# Nanobody mutations against uroporphyrin-III C-methyltransferase

The target was a bacterial uroporphyrin-III C-methyltransferase.

Target sequence: MQIKIERIYTKPIDTDGYRILVDRLWPRGISKINAQLDQWCKEIGPSTELRKWFNHEVPKYPEFKQRYLTELNQNVTLPSFLQLVQEHLKTENVILLFGAKDEKHNQAVVLQEYIQSQS

Starting nanobody, numbered sequentially rather than by an antibody scheme: QVQLQESGGGLVQPGGSLRLSCAASGFTVDDYLMSWVRQAPGEGREWVSSIGPKGGRFWYADSVKGRFTIARDNVKNTLYLLMDSLKSDDTAVYYCAKVRHLPDGSFQFYWGQGTQVTVSS

Modelled complex:
Amino acid sequence: MQIKIERIYTKPIDTDGYRILVDRLWPRGISKINAQLDQWCKEIGPSTELRKWFNHEVPKYPEFKQRYLTELNQNVTLPSFLQLVQEHLKTENVILLFGAKDEKHNQAVVLQEYIQSQS
Amino acid sequence: QVQLQESGGGLVQPGGSLRLSCAASGFTVDDYLMSWVRQAPGEGREWVSSIGPKGGRFWYADSVKGRFTIARDNVKNTLYLLMDSLKSDDTAVYYCAKVRHLPDGSFQFYWGQGTQVTVSS
């Protein structure tokens, strides 16, 4: 089974997998009912300081990725997140959801690469 | 009531070895994700290693891969961290933790008191 990435606002909603939001803050303009999440793993998201510094600026992405990986290596919730994902991947796809408009330069992309490097 | 007690820390020279123990009461260690986390003076906590429930997967931080081994003794209800090839960068207070995933997306940690490991020549 594979790891998919989808912006939380994308319609129609992709239900072919276990749906995990990886934003630290709840995305504006969507209710929990309408998001149809299976899980919200907010503590895995980049710190508020890192998110504000990045501010979706593409030229900063290489440094954002490096700093976020550093945060992950120090994040005590990382193993719990990895276990959750890997258990579901045994029987279904996992869909990492994010709120950012840039679908190629965000934390969900970093997490997908990280999880794949652990297999 | 959940309680965790670490032991086995001490002063060792670089290249030395230690075995840390975490005795648990109030729950069965084999039923939960269990973690070792360390904290050096003046720094944040750093994840070291985890073991999944029921003989599940083992995970190691890149900084300790190949040197540390996490293990569990279900008869003694005890978690272990076997540390080899110790470096000065491994100097820290080591905590074991039971982790519970909450419905709101957060994680609840139950921590021990910690045991000091000091690697110095």

All structures and binding effects described here were computed, and none has been checked by experiment.

## The CDR3 loop

Step 1 was F109I, and predicted binding was essentially unchanged. The mutation replaced an aromatic ring in CDR3 with a smaller, branched hydrophobic side chain. Neither version could be placed reliably on the target, so there were no contacts to compare, and the starting design stayed.

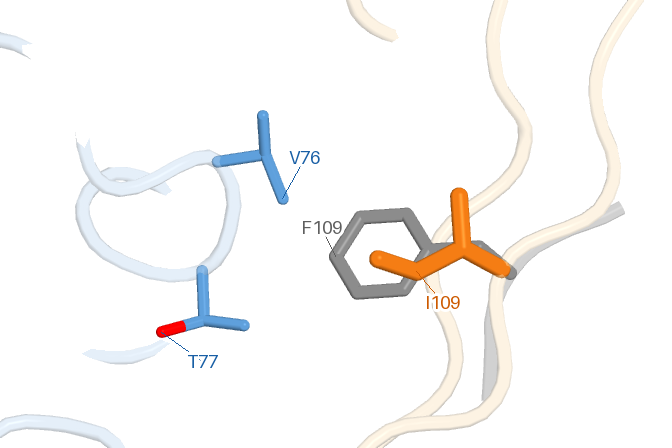
F109I with target V76 and T77, showing the old side chain in gray, the new one in orange and target residues in blue. Throughout, dashed lines are the polar contacts of just the one model drawn; only those that persist from model to model count as bonds in the text.

Step 2, L102H+G105H in CDR3, improved predicted binding and became the best design so far. The nanobody now had a defined position on the target, with H105 making a backbone hydrogen bond to target Q39 and H102 making no lasting contact. That bond may have helped anchor the loop, but the mutations came together, so neither could take the credit alone.

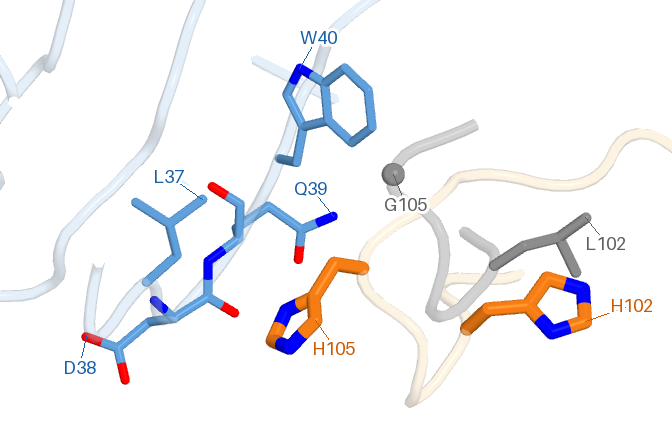
L102H+G105H with target L37, D38, Q39 and W40.

## CDR2, CDR3 and the target helix from P79 to K90

Step 3, S50N in CDR2, scored far below the best design so far and was dropped. The small serine had rested against target P79, whereas the asparagine variant had no dependable binding mode. Asparagine is larger and brings an amide that needs hydrogen-bond partners, which a snug spot against a proline ring probably could not offer.

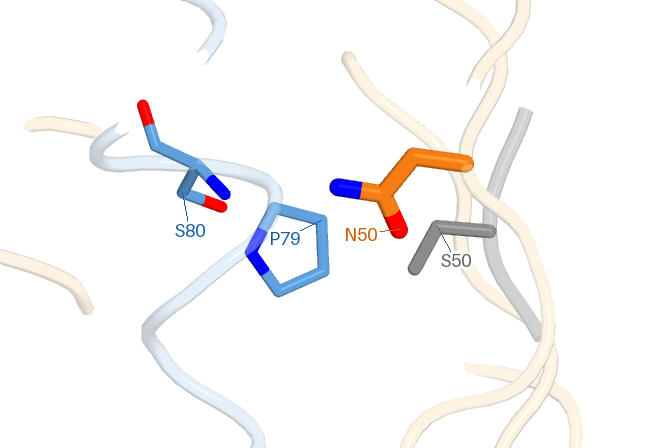
S50N with target P79 and S80.

Step 4, G56D in CDR2, made the nanobody far more likely to bind, by the model, and was carried forward. The contacts did not explain this. The glycine had no steady partner, and the aspartate sat near target E87, where like charges should repel. One possibility is that replacing a flexible glycine steadied the loop in a useful shape.

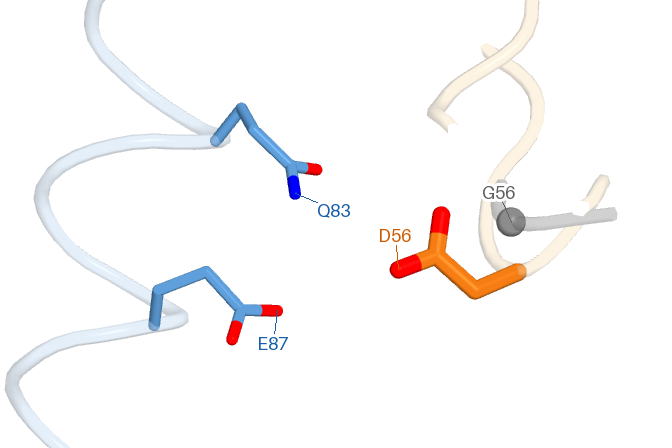
G56D with target Q83 and E87.

In step 5, D104L in CDR3 had a strongly negative predicted effect, so D104 stayed. Neither side chain held a contact with the target, leaving no direct explanation. Aspartate often suits exposed turns, and a greasy leucine may have disturbed the loop's conformation.

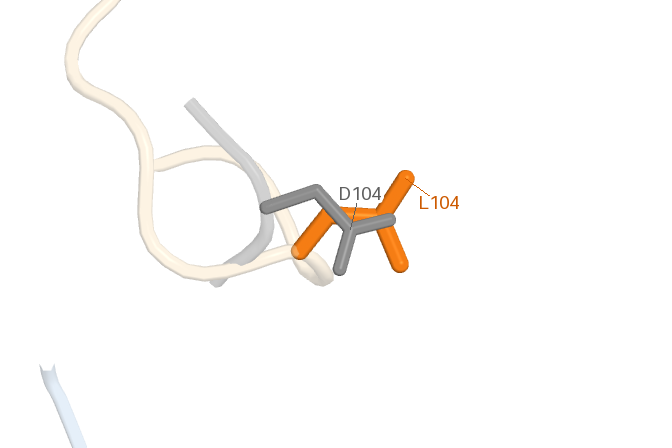
D104L, with no target residue near enough to draw.

Step 6, R57K in CDR2, gave a poorer predicted binder and was set aside. The arginine had lain against target Q86 and hydrogen-bonded to it. Lysine exchanged those contacts for a salt bridge with target E87, while both residues sat near the like charge of target K90. Positive charge alone was apparently not enough, and arginine's flat, hydrogen-bonding head seemed the better match for this part of the helix.

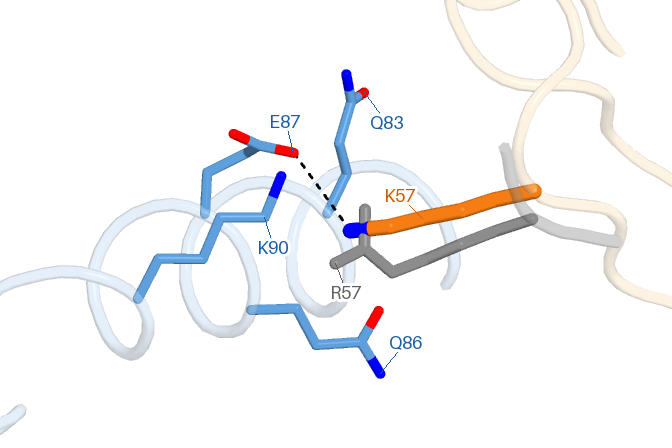
R57K with target Q83, Q86, E87 and K90.

Step 7 combined P53F+D56R+W59L in CDR2, and predicted binding was sharply reduced. Beforehand, P53 had touched target Q83, D56 had sat near target E87, and W59 had covered target P79, L82 and Q83. Afterwards, no reliable complex emerged, even though arginine at position 56 might have been expected to suit the nearby glutamate. The loss could not be assigned to any one mutation, and none was kept.

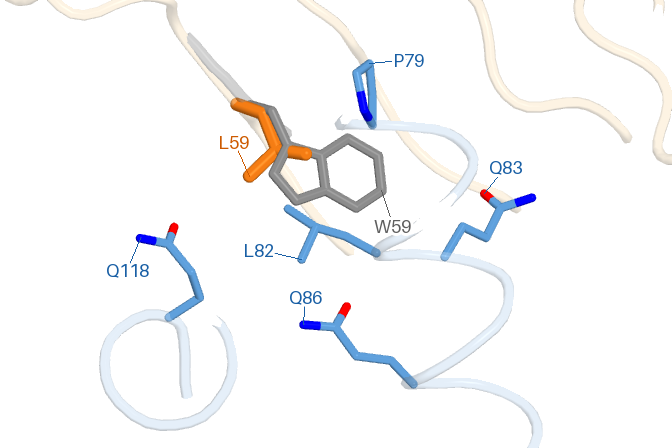
W59L with target P79, L82, Q83, Q86 and Q118.

Step 8, F107S in CDR3, left the nanobody much less likely to bind, by the model. The phenylalanine had nestled among target T77, S80, F81 and L84, and with serine the nanobody lost its settled position. A short polar side chain presumably could not cover this partly hydrophobic patch, and F107 was retained.

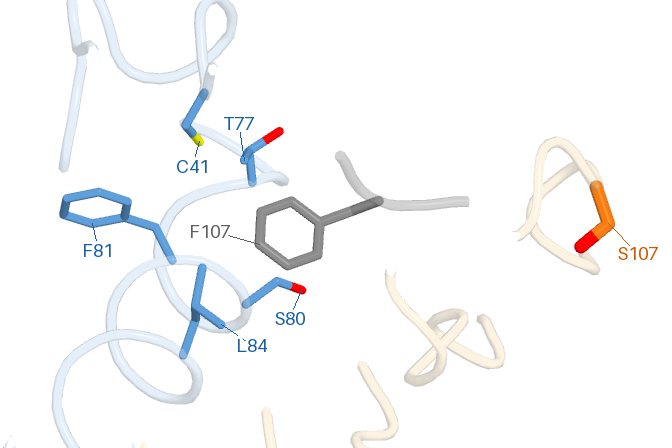
F107S laid onto the earlier design's pose, with target C41, T77, S80, F81 and L84.

Step 9 was W59T in CDR2, which scored far below the best design so far and was discarded. Tryptophan's broad ring system had stretched across target P79, L82 and Q83, while the threonine variant could not be placed with confidence. Threonine was probably too small to span that turn of the helix. Unlike step 7, this isolated position 59, and it suggested that losing the tryptophan could have contributed there too.

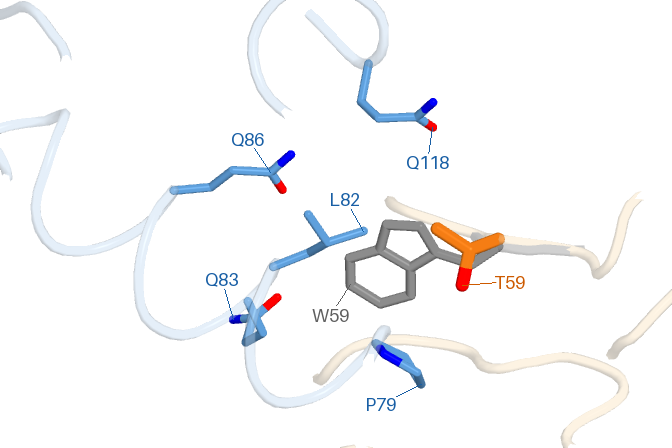
W59T laid onto the earlier design's pose, with target P79, L82, Q83, Q86 and Q118.

## In and around the target's P79 and S80 patch

Step 10, R100E in CDR3, had a positive predicted effect and gave the new best design so far. Neither residue made a persistent contact with the target, so the gain had no visible cause at the interface. Reversing the charge may have altered the loop's preferred shape or the longer-range electrostatics between the proteins.

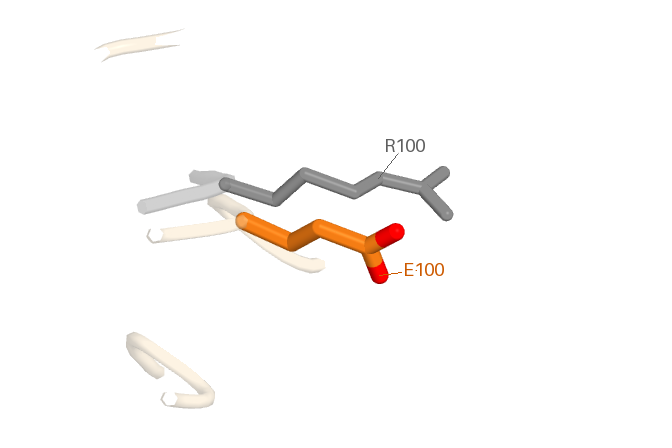
R100E, with no target residue close enough to show.

In step 11, L33Y in CDR1 produced a much poorer predicted binder, and L33 stayed. Leucine had fitted against target P79 and Q83, but with tyrosine there was no convincing arrangement of the two proteins. The longer, rigid ring probably crowded a stretch of helix that the nanobody's W59 also contacted.

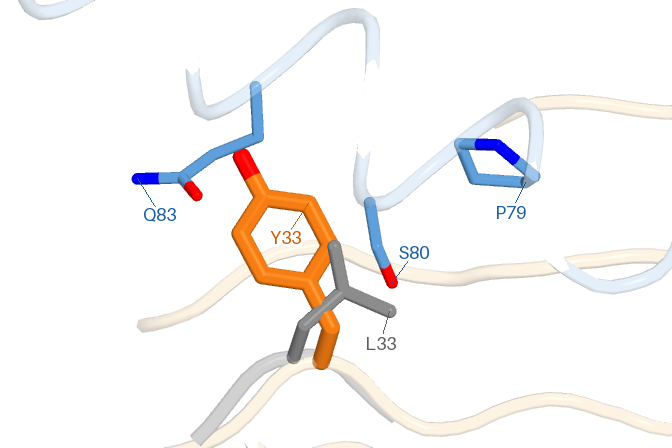
L33Y with target P79, S80 and Q83.

Step 12, F107G, greatly reduced predicted binding and was not kept. In the best design so far, this CDR3 ring lay against target C41, T77, S80 and L84. Glycine removed the side chain entirely, and no trustworthy binding mode remained. Added flexibility may have played a part, but the similar result with serine pointed to the missing ring as the common cause.

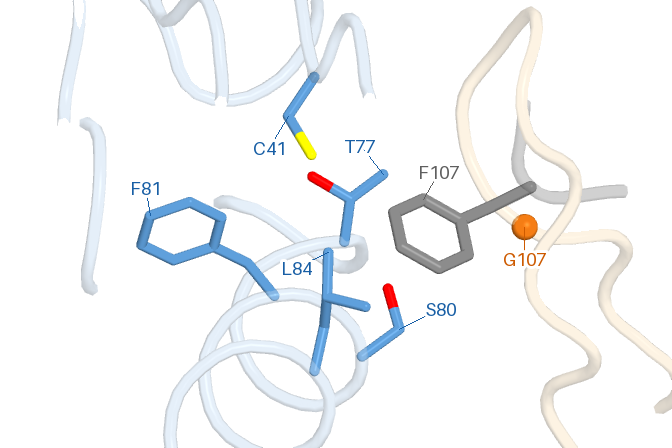
F107G with target C41, T77, S80, F81 and L84.

Step 13, S50D in CDR2, made binding far less likely, by the model, so S50 remained. The serine's contact with target P79 gave way to an uncertain placement of the whole nanobody. Burying a charge beside proline would be costly, but neutral asparagine had also fared badly, making limited room the simpler explanation for both.

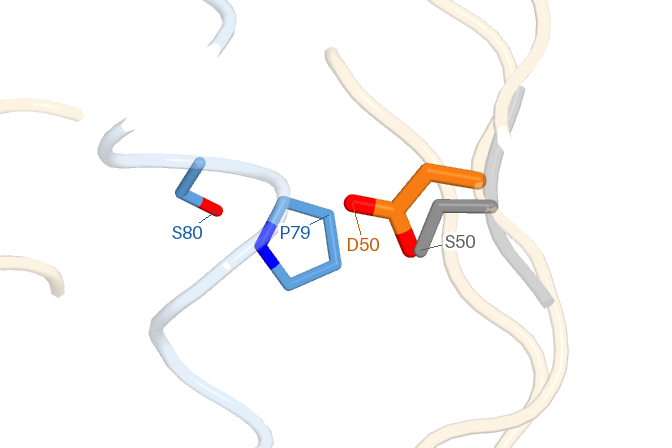
S50D with target P79 and S80.

## CDR3 near target Q39, and the edges of the interface

Step 14 was H101T+P103S+H105G in CDR3, and it scored far below the best design so far. H101 had hydrogen-bonded to target Q39, whereas T101 had no regular partner. G105 preserved the backbone hydrogen bond to target Q39 but lost the histidine's packing against it. S103 only grazed target D38 and Q39, where proline had made no steady contact.

A looser hold on target Q39 was a plausible cause, although the three effects could not be separated, and all three mutations were dropped. The variant also showed that the backbone bond at position 105 did not require histidine.

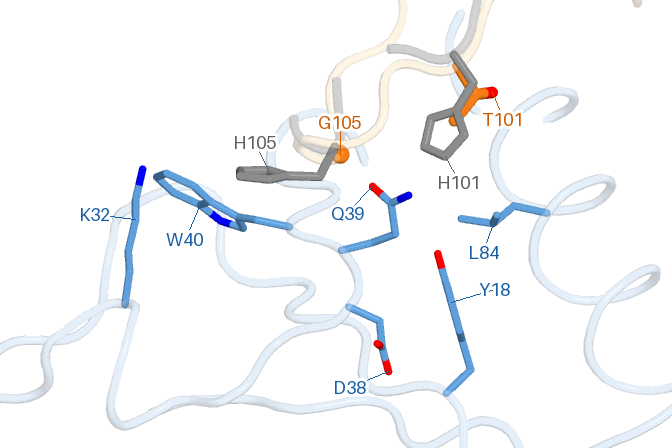
H101T+H105G with target Y18, K32, D38, Q39, W40 and L84.

Step 15, K54G+F58I+Q108E, gave a better predicted binder, and all three mutations were carried forward. Positions 54 and 58 in CDR2 and 108 in CDR3 had no stable target contacts before or after. Elsewhere, the nanobody's framework residue D62 gained a hydrogen bond to target N73. The benefit therefore looked indirect, perhaps arising from a small shift in seating or a more negative net charge, and it belonged to the set as a whole.

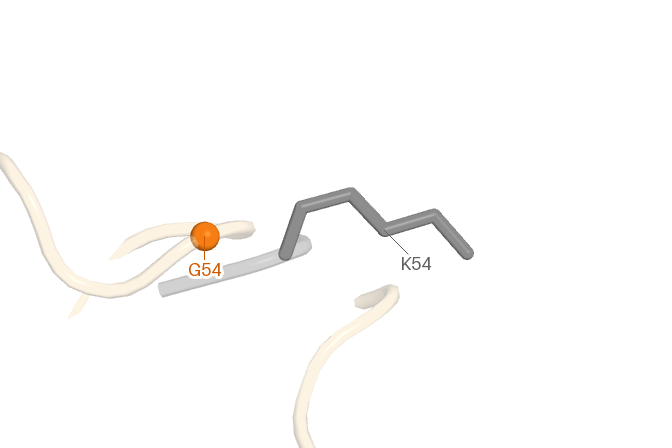
K54G, with no target residue within drawing distance.

With step 16, H101N+F107S in CDR3, the predicted effect was large and negative, and the pair was rejected. H101 had hydrogen-bonded to target Q39 and leaned on target L84, while F107 had contacted target C41, T77, S80, F81 and L84. Both replacements instead hydrogen-bonded to target S80.

The changes spread beyond the loop. Nanobody W47 picked up a contact with target L78, but R57 lost its hydrogen bond to target Q83 and its salt bridge with target E87, and W59 came away from target P79. The new polar bonds apparently could not make up for the lost contacts, consistent with the result for F107S alone.

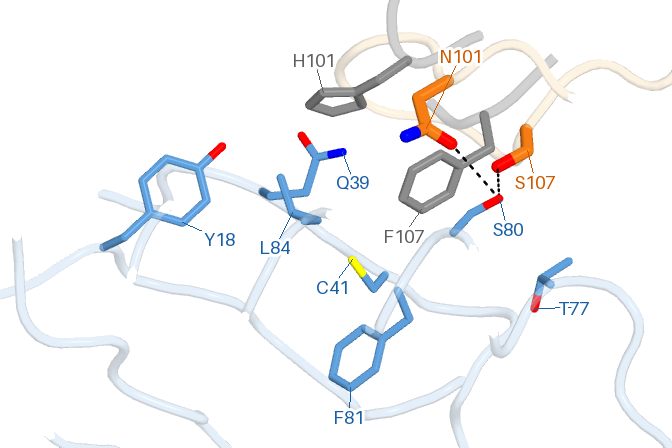
H101N+F107S with target Y18, Q39, C41, T77, S80, F81 and L84.

## The serines facing target P79

Step 17, S35K+S50T, scored far below the best design so far, and both serines were retained. S35 in CDR1 had just brushed target P79, and S50 in CDR2 had sat against it. The double mutant had no well-defined position on the target. A long, charged lysine or threonine's extra methyl group could have overfilled this space, but neither was tried alone.

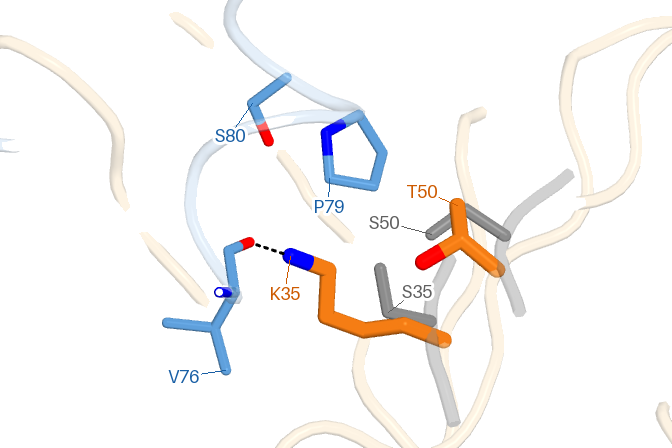
S35K+S50T with target V76, P79 and S80.

## The whole interface

The best design overall came from step 15. It carried K54G+G56D+F58I+R100E+L102H+G105H+Q108E and was a far better predicted binder than the start, with a confidently modeled interface.

Its sequence: QVQLQESGGGLVQPGGSLRLSCAASGFTVDDYLMSWVRQAPGEGREWVSSIGPGGDRIWYADSVKGRFTIARDNVKNTLYLLMDSLKSDDTAVYYCAKVEHHPDHSFEFYWGQGTQVTVSS

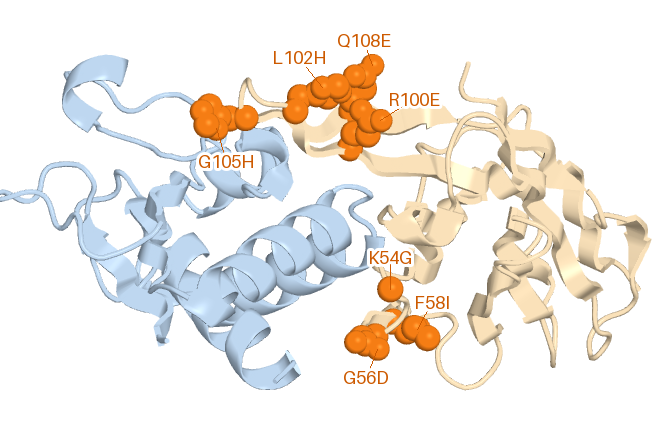
The whole final complex, with the target in pale blue, the nanobody in pale orange and side chains that differ from the start as orange spheres.

The predictions favored a binder that covered the target helix around P79 to L84 with hydrophobic side chains of well-matched size. Large aromatics were preferred at two nanobody positions, with W59 over target P79, L82 and Q83, and F107 against target C41, T77, S80, F81 and L84. Close to target P79, they favored leucine over tyrosine at position 33 and a small serine at position 50.

Polar contacts surrounded this core. Arginine was preferred to lysine at position 57, where it hydrogen-bonded to target Q83 and Q86 and paired with target E87. H101 and H105 held target Q39, with H105 also reaching target D38, although neither histidine was tested alone. Nanobody V37, W47 and F109 gathered around target V76, E46 and W47 met target Q74, and D62 bonded to target N73. The framework residues among these were never varied.

Away from direct contacts, the predictions tended to favor acidic residues, as at positions 56, 100 and 104, for reasons the contacts did not reveal. They argued against shrinking W59 or F107, adding bulk or charge beside target P79, and trading broad packing for isolated hydrogen bonds.